# Nanobody substitutions against a bacterial YgiT-type zinc finger domain protein

The site on this YgiT-type zinc finger domain protein poses a problem of mixed chemistry. Across a helix and a neighbouring strand, leucine, isoleucine and valine lie among glutamate, lysine and arginine. A binder has to cover the greasy side chains without stranding the charged ones away from water or a polar partner.

Target sequence: MQCPVCGGVMEAGKTSLTLERSMERIIVIKNVPALVCKQCGENFIDISVSKQVEKMVISAEKSGIKLGFLEFDQAA

Starting nanobody (VHH): QVQLVETGGGLVQPGGSLRLSCTASGFTISDLYMTWYRQAPGKQRELVAVIGPLSIYINYTDSVRGRFTISRDNTKNMVYLQMNSLKPEDTAVYYCNVEDGDSWGQGTQVTVSS

The two are predicted to dock like this:
Amino acid sequence: MQCPVCGGVMEAGKTSLTLERSMERIIVIKNVPALVCKQCGENFIDISVSKQVEKMVISAEKSGIKLGFLEFDQAA
Amino acid sequence: QVQLVETGGGLVQPGGSLRLSCTASGFTISDLYMTWYRQAPGKQRELVAVIGPLSIYINYTDSVRGRFTISRDNTKNMVYLQMNSLKPEDTAVYYCNVEDGDSWGQGTQVTVSS
């Protein structure tokens, strides 16, 4: 598969997403499944993975986490 | 009172652009999936675009992909639909709603005609 940004090779892999909700609310989600371009580093996240990411972040914020690292969990 | 109010529609020539706005009042959209639908005369209401609470999940129906852009501003409690390269087939009343919402506003008319 070719990267739509640079034409490089896309491979299945993992990426980290940094979500800045505000200056004081930053959550990083690690090990998110993605297609990752080996050439430019662009990543593309599947729709179902995107929904799970949003659920995890919203849940963490409701639990009072303002700054933190989360591990991606498809099963949750 | 819970309301969603759509604005920004109008008459535009093919190839033109419009930006629709959706203002929510009586509730907060920041944790909700928000959706644009449209309904042409004599047709069923159809999904146009969906955006998740964090603007990470974004999806479009195939006929608008690449031409329309959904976005949101949670601090203003608003959702937007930027419509570029408009075609006569895009003529419809456009509605916003929460995902799985069954209560509809008046919508905003978009007419694409030469």
């Amino acid at each position: 598969m070719q990267c739509p940004v640079c034409g490089g090779v896309m491979e299945a892999g993992k990426t980290s997403l940094t979500l800045e909700r505000s200056m004081e609310r930053i959550i990083v989600i690690k090990n998110v499944p993605a297609l990752v371009c080996k050439q430019c580093g662009e990543n593309f996240i599947d729709i179902s993975v995107s929904k799970q990411v949003e659920k995890m972040v919203i849940s963490a914020e409701k639990s009072g986490i303002k700054l933190g690292f989360l591990e991606f969990d498809q099963a949750a | 009172q819970v309301q969603l109010v759509e604005t920004g529609g109008g008459l535009v020539q093919p190839g033109g652009s419009l930006r629709l706005s959706c203002t929510a009042s009586g509730f907060t959209i920041s944790d909700l999936y928000m959706t644009w639908y449209r309904q042409a005369p004599g047709k069923q209401r159809e999904l146009v675009a969906v955006i998740g609470p964090l603007s990470i999940y974004i999806n479009y129906t195939d006929s608008v992909r690449g031409r329309f852009t959904i976005s949101r501003d949670n601090t203003k409690n608003m959702v937007y639909l930027q419509m570029n390269s408009l075609k006569p087939e895009d003529t419809a009343v456009y509605y916003c709603n929460v995902e799985d919402g069954d209560s509809w506003g008046q919508g905003t008319q978009v007419t694409v005609s030469s």

All structures and outcomes here are computed, and none is measured in a laboratory. Each mutant is compared with the parent sequence, meaning the best design up to that point. Nanobody residues are numbered sequentially along the chain, without an antibody numbering scheme.

## Phenylalanine in place of Leu54

Leu54 sits in the nanobody's CDR2 loop. Its contacts are unknown, because the starting design cannot be placed reliably on the target.

Predicted affinity increases, and this mutant becomes the parent sequence. Phe54 lies against the target's Leu19, Arg21, Glu54, Val57 and Ile58, and its backbone hydrogen-bonds to Glu54. The broad ring probably suits this largely nonpolar patch between strand and helix.

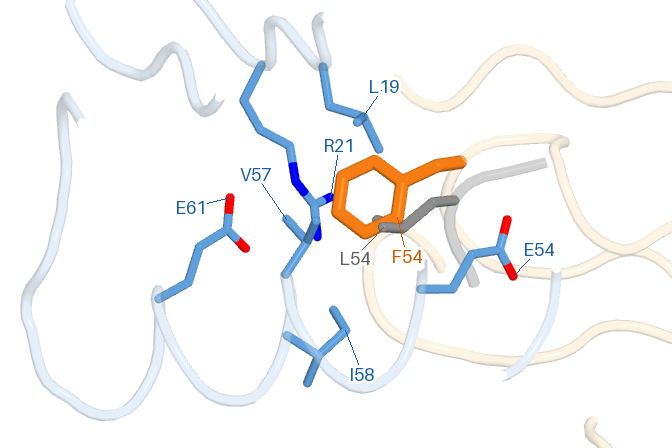
Phenylalanine in place of Leu54, with the old side chain gray, the new one orange and the target's Leu19, Arg21, Glu54, Val57, Ile58 and Glu61 blue. These views use one predicted model apiece and draw its polar contacts as dashes; the discussion ignores those that don't recur across predictions.

## Tryptophan in place of Asn59

Asn59 of CDR2 only grazes the target's Ile47.

Predicted affinity is essentially unchanged, so the parent sequence stays. Trp59 makes fuller contact with Ile47, but the nanobody's Tyr33 loses a hydrogen bond to the target's Glu54. The gain and the loss may offset each other.

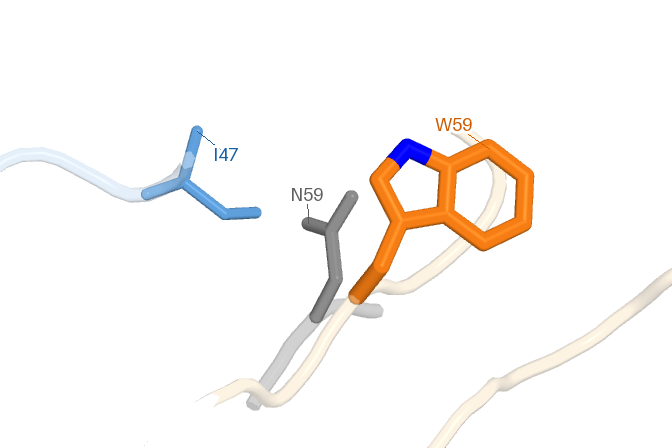
Tryptophan in place of Asn59, beside the target's Ile47.

## Glycine in place of Tyr57

Tyr57 of CDR2 rests on Ile47, Ser50 and Lys51 of the target helix, while its backbone hydrogen-bonds to the target's Glu54.

The substitution is expected to reduce affinity sharply, and the mutant has no dependable binding pose. Removing the side chain presumably uncovers this stretch of helix, and glycine may also loosen the loop.

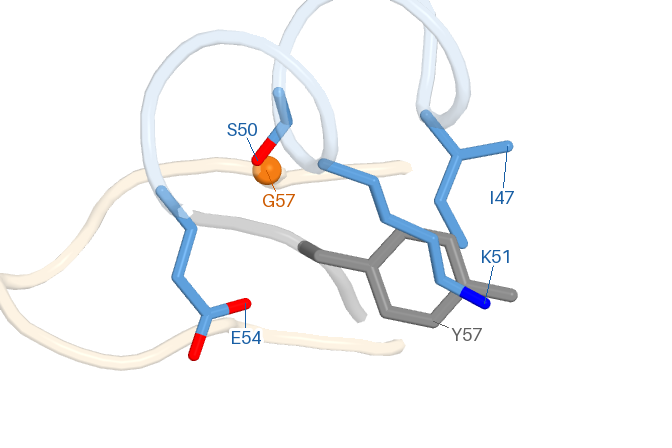
Glycine in place of Tyr57, with the target's Ile47, Ser50, Lys51 and Glu54.

## Glutamine in place of Asp31

In CDR1, Asp31 forms a salt bridge with the target's Arg21 and touches Ile58. It also sits near the like-charged Glu61.

Predicted affinity decreases, and the mutant's placement is uncertain. Neutral glutamine would ease any repulsion from Glu61 but cannot form the salt bridge, which suggests that pairing with Arg21 matters more in this parent sequence.

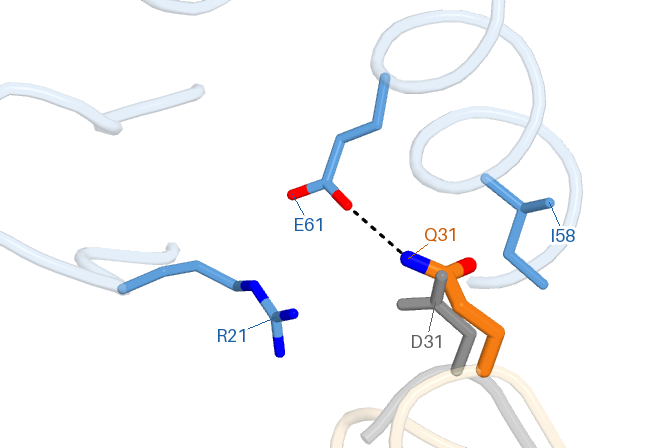
Glutamine in place of Asp31, near the target's Arg21, Ile58 and Glu61.

## Alanine in place of Gly52

Gly52 of CDR2 makes only slight contact with the target's Glu54.

Adding a methyl group here is expected to reduce affinity. No reliable pose emerges, so the cause is unclear. Space may be tight, or the loop may need a backbone shape that glycine adopts most easily.

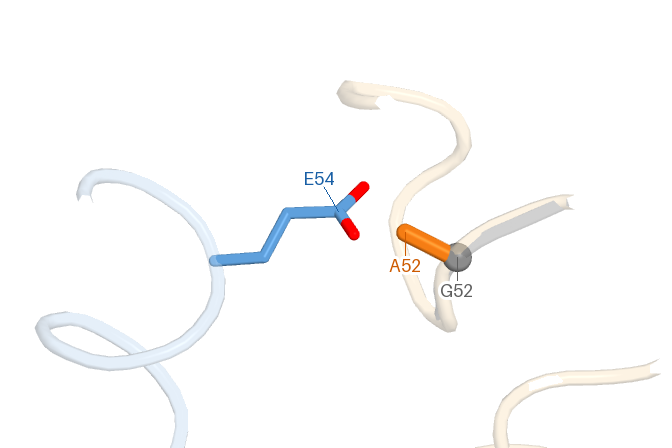
Alanine in place of Gly52, laid onto the earlier design's pose beside the target's Glu54.

## Proline in place of Ile58

The nanobody's Ile58, in CDR2, brushes the target's Ile47.

Predicted affinity decreases, and the complex is no longer modelled with confidence. So slight a contact hardly explains this. Proline lacks a backbone NH and restricts the chain, so it may disturb the neighbouring Tyr57.

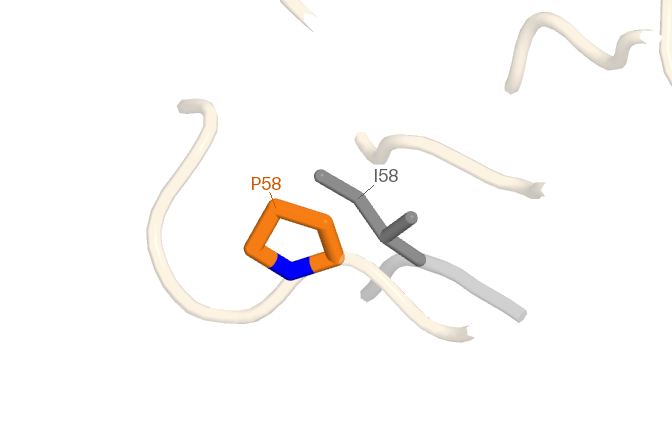
Proline in place of the nanobody's Ile58, with no target residue close enough to be drawn.

## Leucine in place of Tyr57

The nanobody's Tyr57 covers the target's Ile47, Ser50 and Lys51, with a backbone hydrogen bond to Glu54.

A large decrease in affinity is predicted, with no trustworthy pose. Leucine is hydrophobic but has neither a flat ring nor a hydroxyl, so nonpolar character alone appears insufficient here.

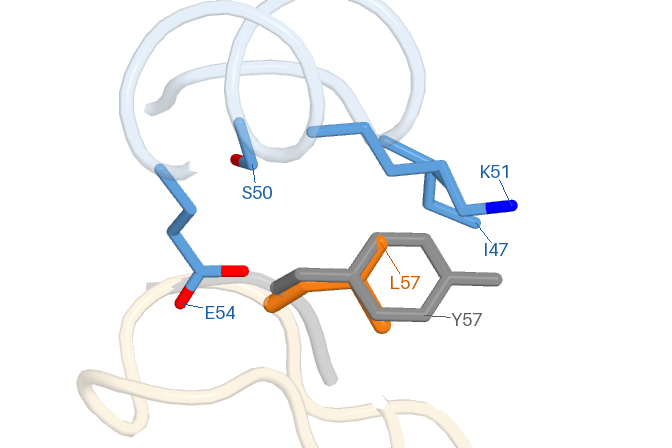
Leucine in place of Tyr57, with the target's Ile47, Ser50, Lys51 and Glu54.

## Glycine in place of Ser30

Ser30 of CDR1 hydrogen-bonds through its backbone to the target's Arg21.

Predicted affinity holds about level, and the parent sequence is retained. Gly30 makes the same bond, which needs no side chain, so the serine hydroxyl seems to contribute little.

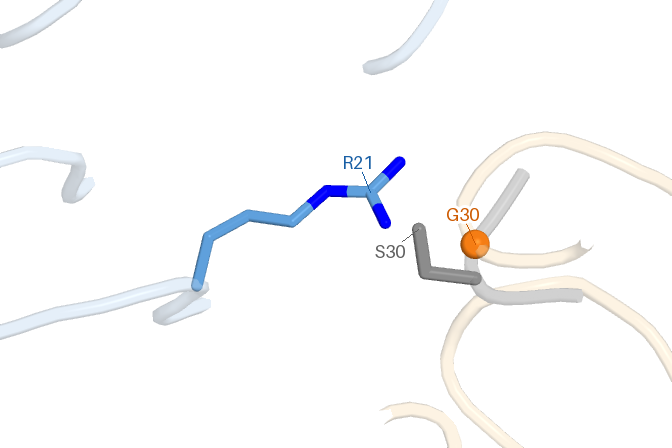
Glycine in place of Ser30, beside the target's Arg21.

## Leucine in place of Ile56

Ile56 of CDR2 contacts the target's Leu19, Ser50 and Glu54, and its backbone hydrogen-bonds to Glu54.

This substitution is expected to enhance affinity and is carried forward alongside Phe54. Leu56 keeps the backbone bond and the contacts with Ser50 and Glu54, while trading Leu19 on the strand for Val53 on the helix. Branching farther from the backbone may fit the helix better. Predicted affinity increases even though the nanobody's Tyr33 and the backbone of its Tyr57 both lose hydrogen bonds to Glu54.

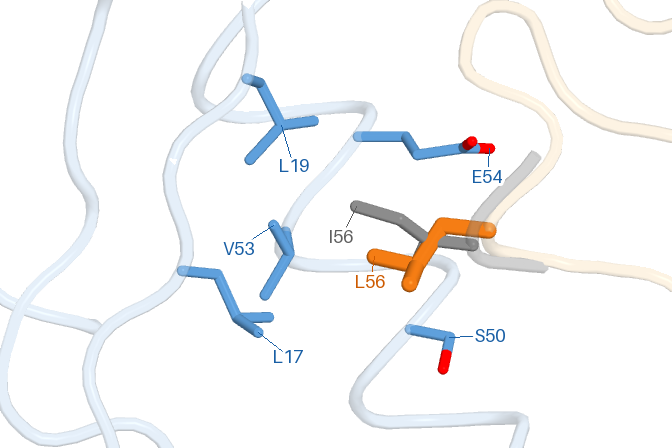
Leucine in place of Ile56, among the target's Leu17, Leu19, Ser50, Val53 and Glu54.

## Arginine in place of Tyr33

Tyr33 of CDR1 leans against the target's Lys51 and hydrogen-bonds to that residue's backbone.

Predicted affinity decreases steeply, and the mutant cannot be positioned with confidence. Although the target's Glu54 is nearby, arginine would bring a positive charge close to Lys51 and Lys55. Repulsion and the loss of the ring are both plausible causes.

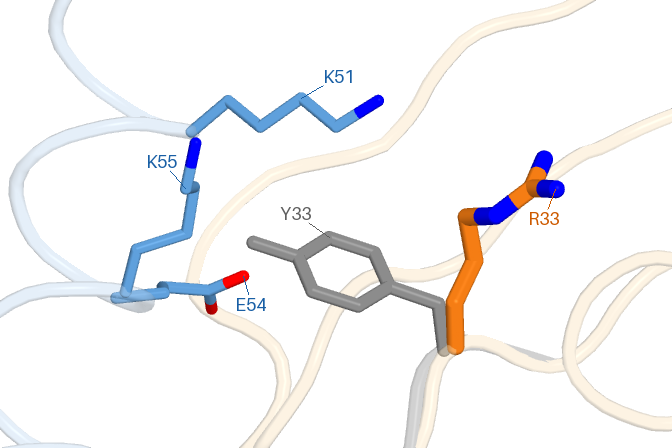
Arginine in place of Tyr33, laid onto the earlier design's pose near the target's Lys51, Glu54 and Lys55.

## Proline in place of Gly52

The nanobody's Gly52 just reaches the target's Glu54 and directly precedes Pro53 in the loop.

Proline is expected to reduce affinity greatly, and no credible pose results. Consecutive prolines would tightly constrain CDR2. Together with the alanine mutant, this suggests that the position needs glycine's small size or backbone freedom.

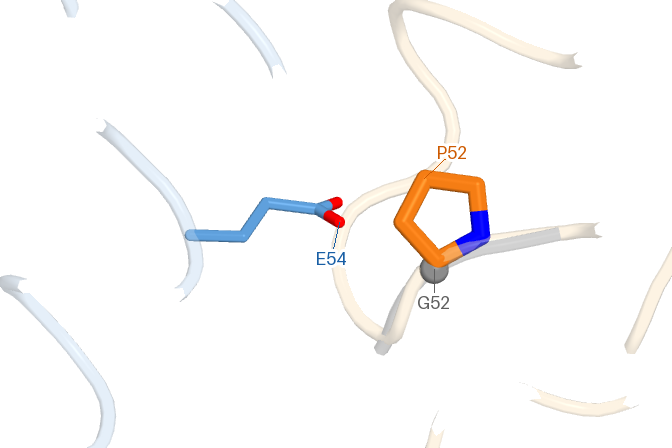
Proline in place of Gly52, laid onto the earlier design's pose beside the target's Glu54.

## Tryptophan in place of Tyr57

In the current parent sequence, Tyr57 lies along the target's Ile47, Ser50 and Lys51.

Predicted affinity decreases. Trp57 keeps Ile47 and Ser50 but exchanges Lys51 for Asp46. The nanobody's Tyr33 gains contact with the target's Ile47 and Glu54, including a hydrogen bond to the latter. However, Pro53 leaves the target's Ile58, and the backbones of Phe54 and Ser55 lose their bonds to Glu54. The larger ring seems to shift the nanobody at the expense of the rest of CDR2.

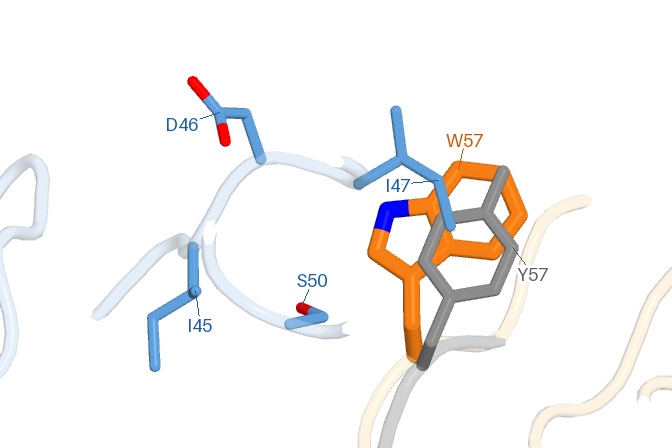
Tryptophan in place of Tyr57, with the old binder laid onto the new pose near the target's Ile45, Asp46, Ile47 and Ser50.

## Valine in place of Tyr57

The tyrosine at this CDR2 position spans the target's Ile47, Ser50 and Lys51.

Valine is expected to reduce affinity. It touches Ser50, Lys51 and Glu54 but no longer reaches Ile47. Elsewhere in the nanobody, Tyr33 gains a hydrogen bond to the target's Glu54, Ser55 loses its backbone bond to that residue, and Leu56 meets the target's Leu17. A short side chain probably covers the helix less well than tyrosine does.

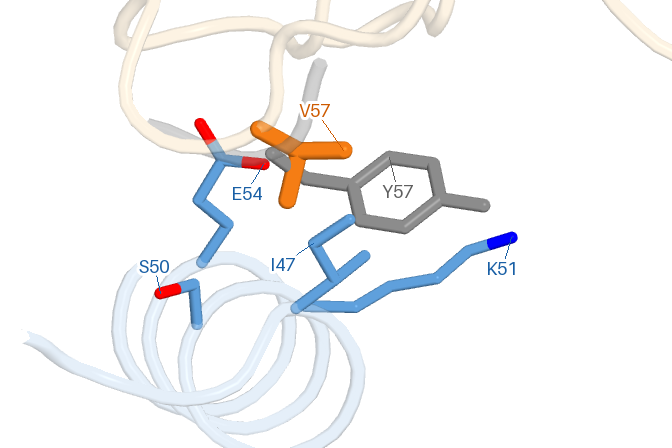
Valine in place of Tyr57, with the target's Ile47, Ser50, Lys51 and Glu54.

## Phenylalanine in place of Tyr33

The nanobody's Tyr33 touches the target's Lys51 and hydrogen-bonds to its backbone. Phenylalanine has the same ring without the hydroxyl.

Predicted affinity increases, and Phe33 joins Phe54 and Leu56 in the parent sequence. The hydrogen bond is gone, but the ring now contacts the target's Lys51, Glu54 and Lys55, probably along their nonpolar stems. The nanobody's Tyr57 gains contact with Glu54 and recovers its backbone bond to it, while Ser55 loses its own. Dropping the hydroxyl may let the ring settle more fully against the helix.

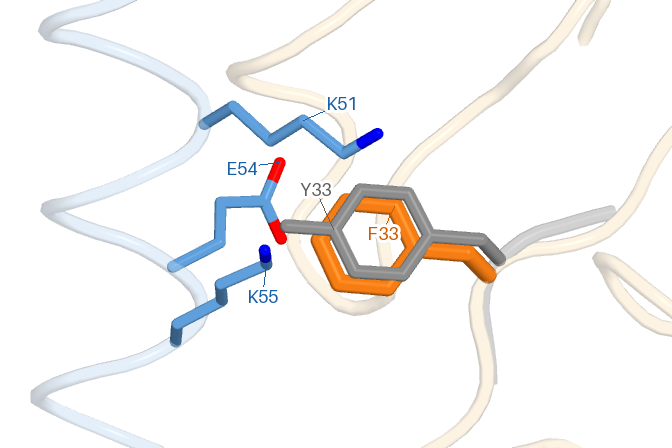
Phenylalanine in place of Tyr33, with the target's Lys51, Glu54 and Lys55.

## Leucine in place of Phe54

This substitution restores the starting residue. The nanobody's Phe54 contacts the target's Leu19, Arg21, Glu54, Val57 and Ile58, with a backbone hydrogen bond to Glu54.

The reversal is expected to reduce affinity. Leu54 keeps all of these interactions except the one with Ile58, and the nanobody's Ser55 regains its backbone bond to Glu54. The ring's reach to Ile58 is thus a likely part of its advantage.

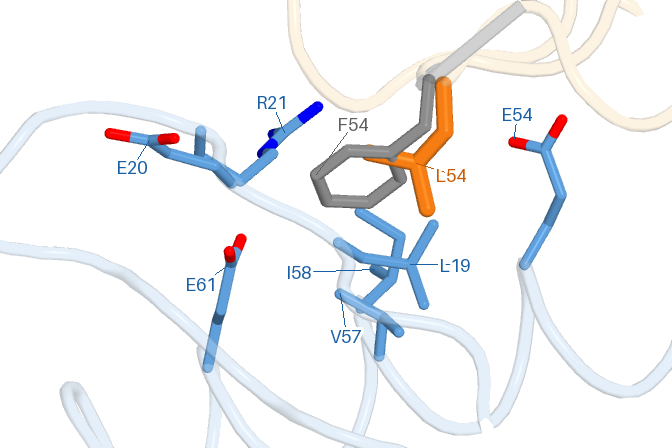
Leucine in place of Phe54, with the target's Leu19, Arg21, Glu54, Val57 and Ile58.

## Lysine in place of Tyr57

The nanobody's Tyr57 now sits against the target's Ile47, Lys51 and Glu54, with its backbone bonded to Glu54.

Predicted affinity decreases by a wide margin, leaving the pose unresolved. Lysine gives up the ring and may be repelled by Lys51. Since uncharged replacements also lower predicted affinity, charge is unlikely to be the whole explanation.

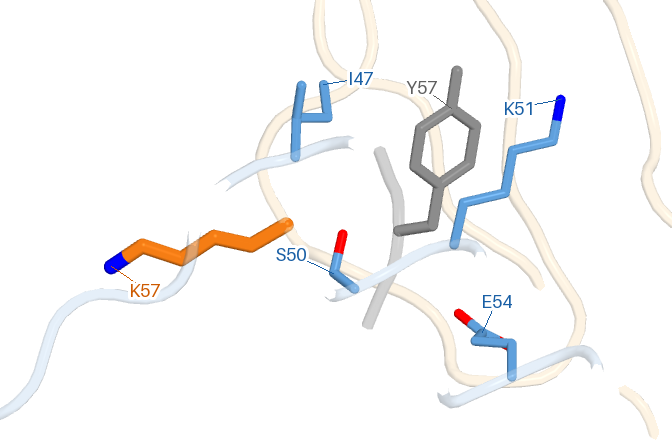
Lysine in place of Tyr57, laid onto the earlier design's pose near the target's Ile47, Ser50, Lys51 and Glu54.

## Alanine in place of Gly52, with Phe33 and Leu56 present

In this later parent sequence, Gly52 still only skims the target's Glu54.

Alanine is again expected to reduce affinity, though this time a pose is available. Ala52 presses against Glu54, and the nanobody's Ser55 gains a backbone bond to it. Meanwhile Pro53 and Tyr57 lose packing against Glu54, and Glu99 of CDR3 loses its salt bridge with the target's Lys51. The methyl group may act as a wedge that displaces neighbouring contacts.

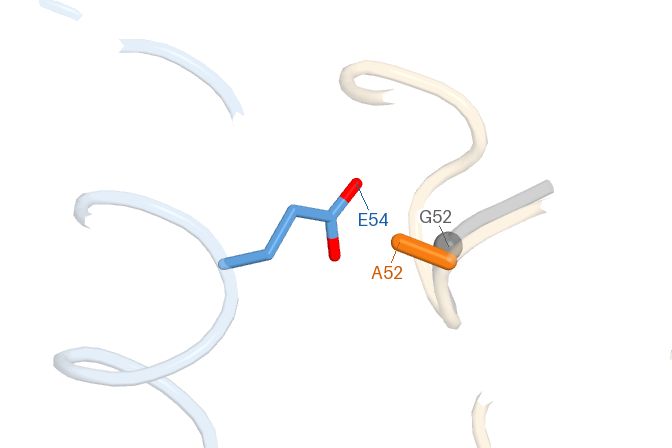
Alanine in place of Gly52, beside the target's Glu54.

## Isoleucine in place of Leu56

The nanobody's Leu56 touches the target's Ser50, Val53 and Glu54, with a backbone hydrogen bond to Glu54. Isoleucine is the starting residue here.

Predicted affinity decreases. Ile56 keeps the bond but returns to the target's Leu19 and gives up Val53. With no other contact changes seen, side-chain shape is the likeliest reason that leucine is preferred.

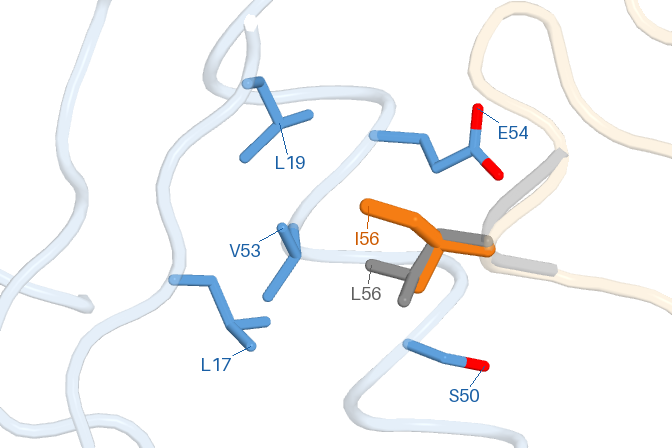
Isoleucine in place of Leu56, among the target's Leu17, Leu19, Ser50, Val53 and Glu54.

## The final design and what the target favors

The best design carries phenylalanine in place of Tyr33, phenylalanine in place of Leu54 and leucine in place of Ile56. Its predicted affinity is far higher than the starting nanobody's, although the interface is modelled with only moderate confidence.

Final sequence: QVQLVETGGGLVQPGGSLRLSCTASGFTISDLFMTWYRQAPGKQRELVAVIGPFSLYINYTDSVRGRFTISRDNTKNMVYLQMNSLKPEDTAVYYCNVEDGDSWGQGTQVTVSS

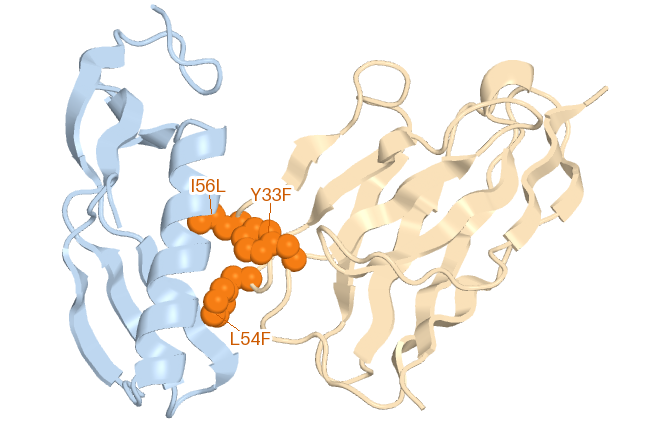
The whole final complex, with the target pale blue, the nanobody pale orange and the side chains that differ from the start as orange spheres.

The predictions favor a binder that covers the target helix with closely fitting rings and nonpolar side chains, mostly from CDR2. Nanobody position 54 prefers phenylalanine, bridging from the target's Leu19 and Arg21 to Val57 and Ile58. Position 56 prefers leucine against Val53, and position 33 prefers phenylalanine along Lys51, Glu54 and Lys55. At position 57, tyrosine over Ile47 and Lys51 is favored above every replacement tried.

The target's Glu54 is the polar centre of the site, bonded to the backbones of nanobody residues 54, 56 and 57, although gaining a hydrogen bond to it does not guarantee higher predicted affinity. Acidic side chains appear useful opposite the target's basic ones, as with Glu99 at Lys51 and, in an earlier parent sequence, Asp31 at Arg21. Positions 30 and 59 tolerate the substitutions tried without a predicted gain.

The predictions argue against positive charge at nanobody positions 33 and 57, against replacing Gly52 even with alanine, and against proline at positions 52 and 58.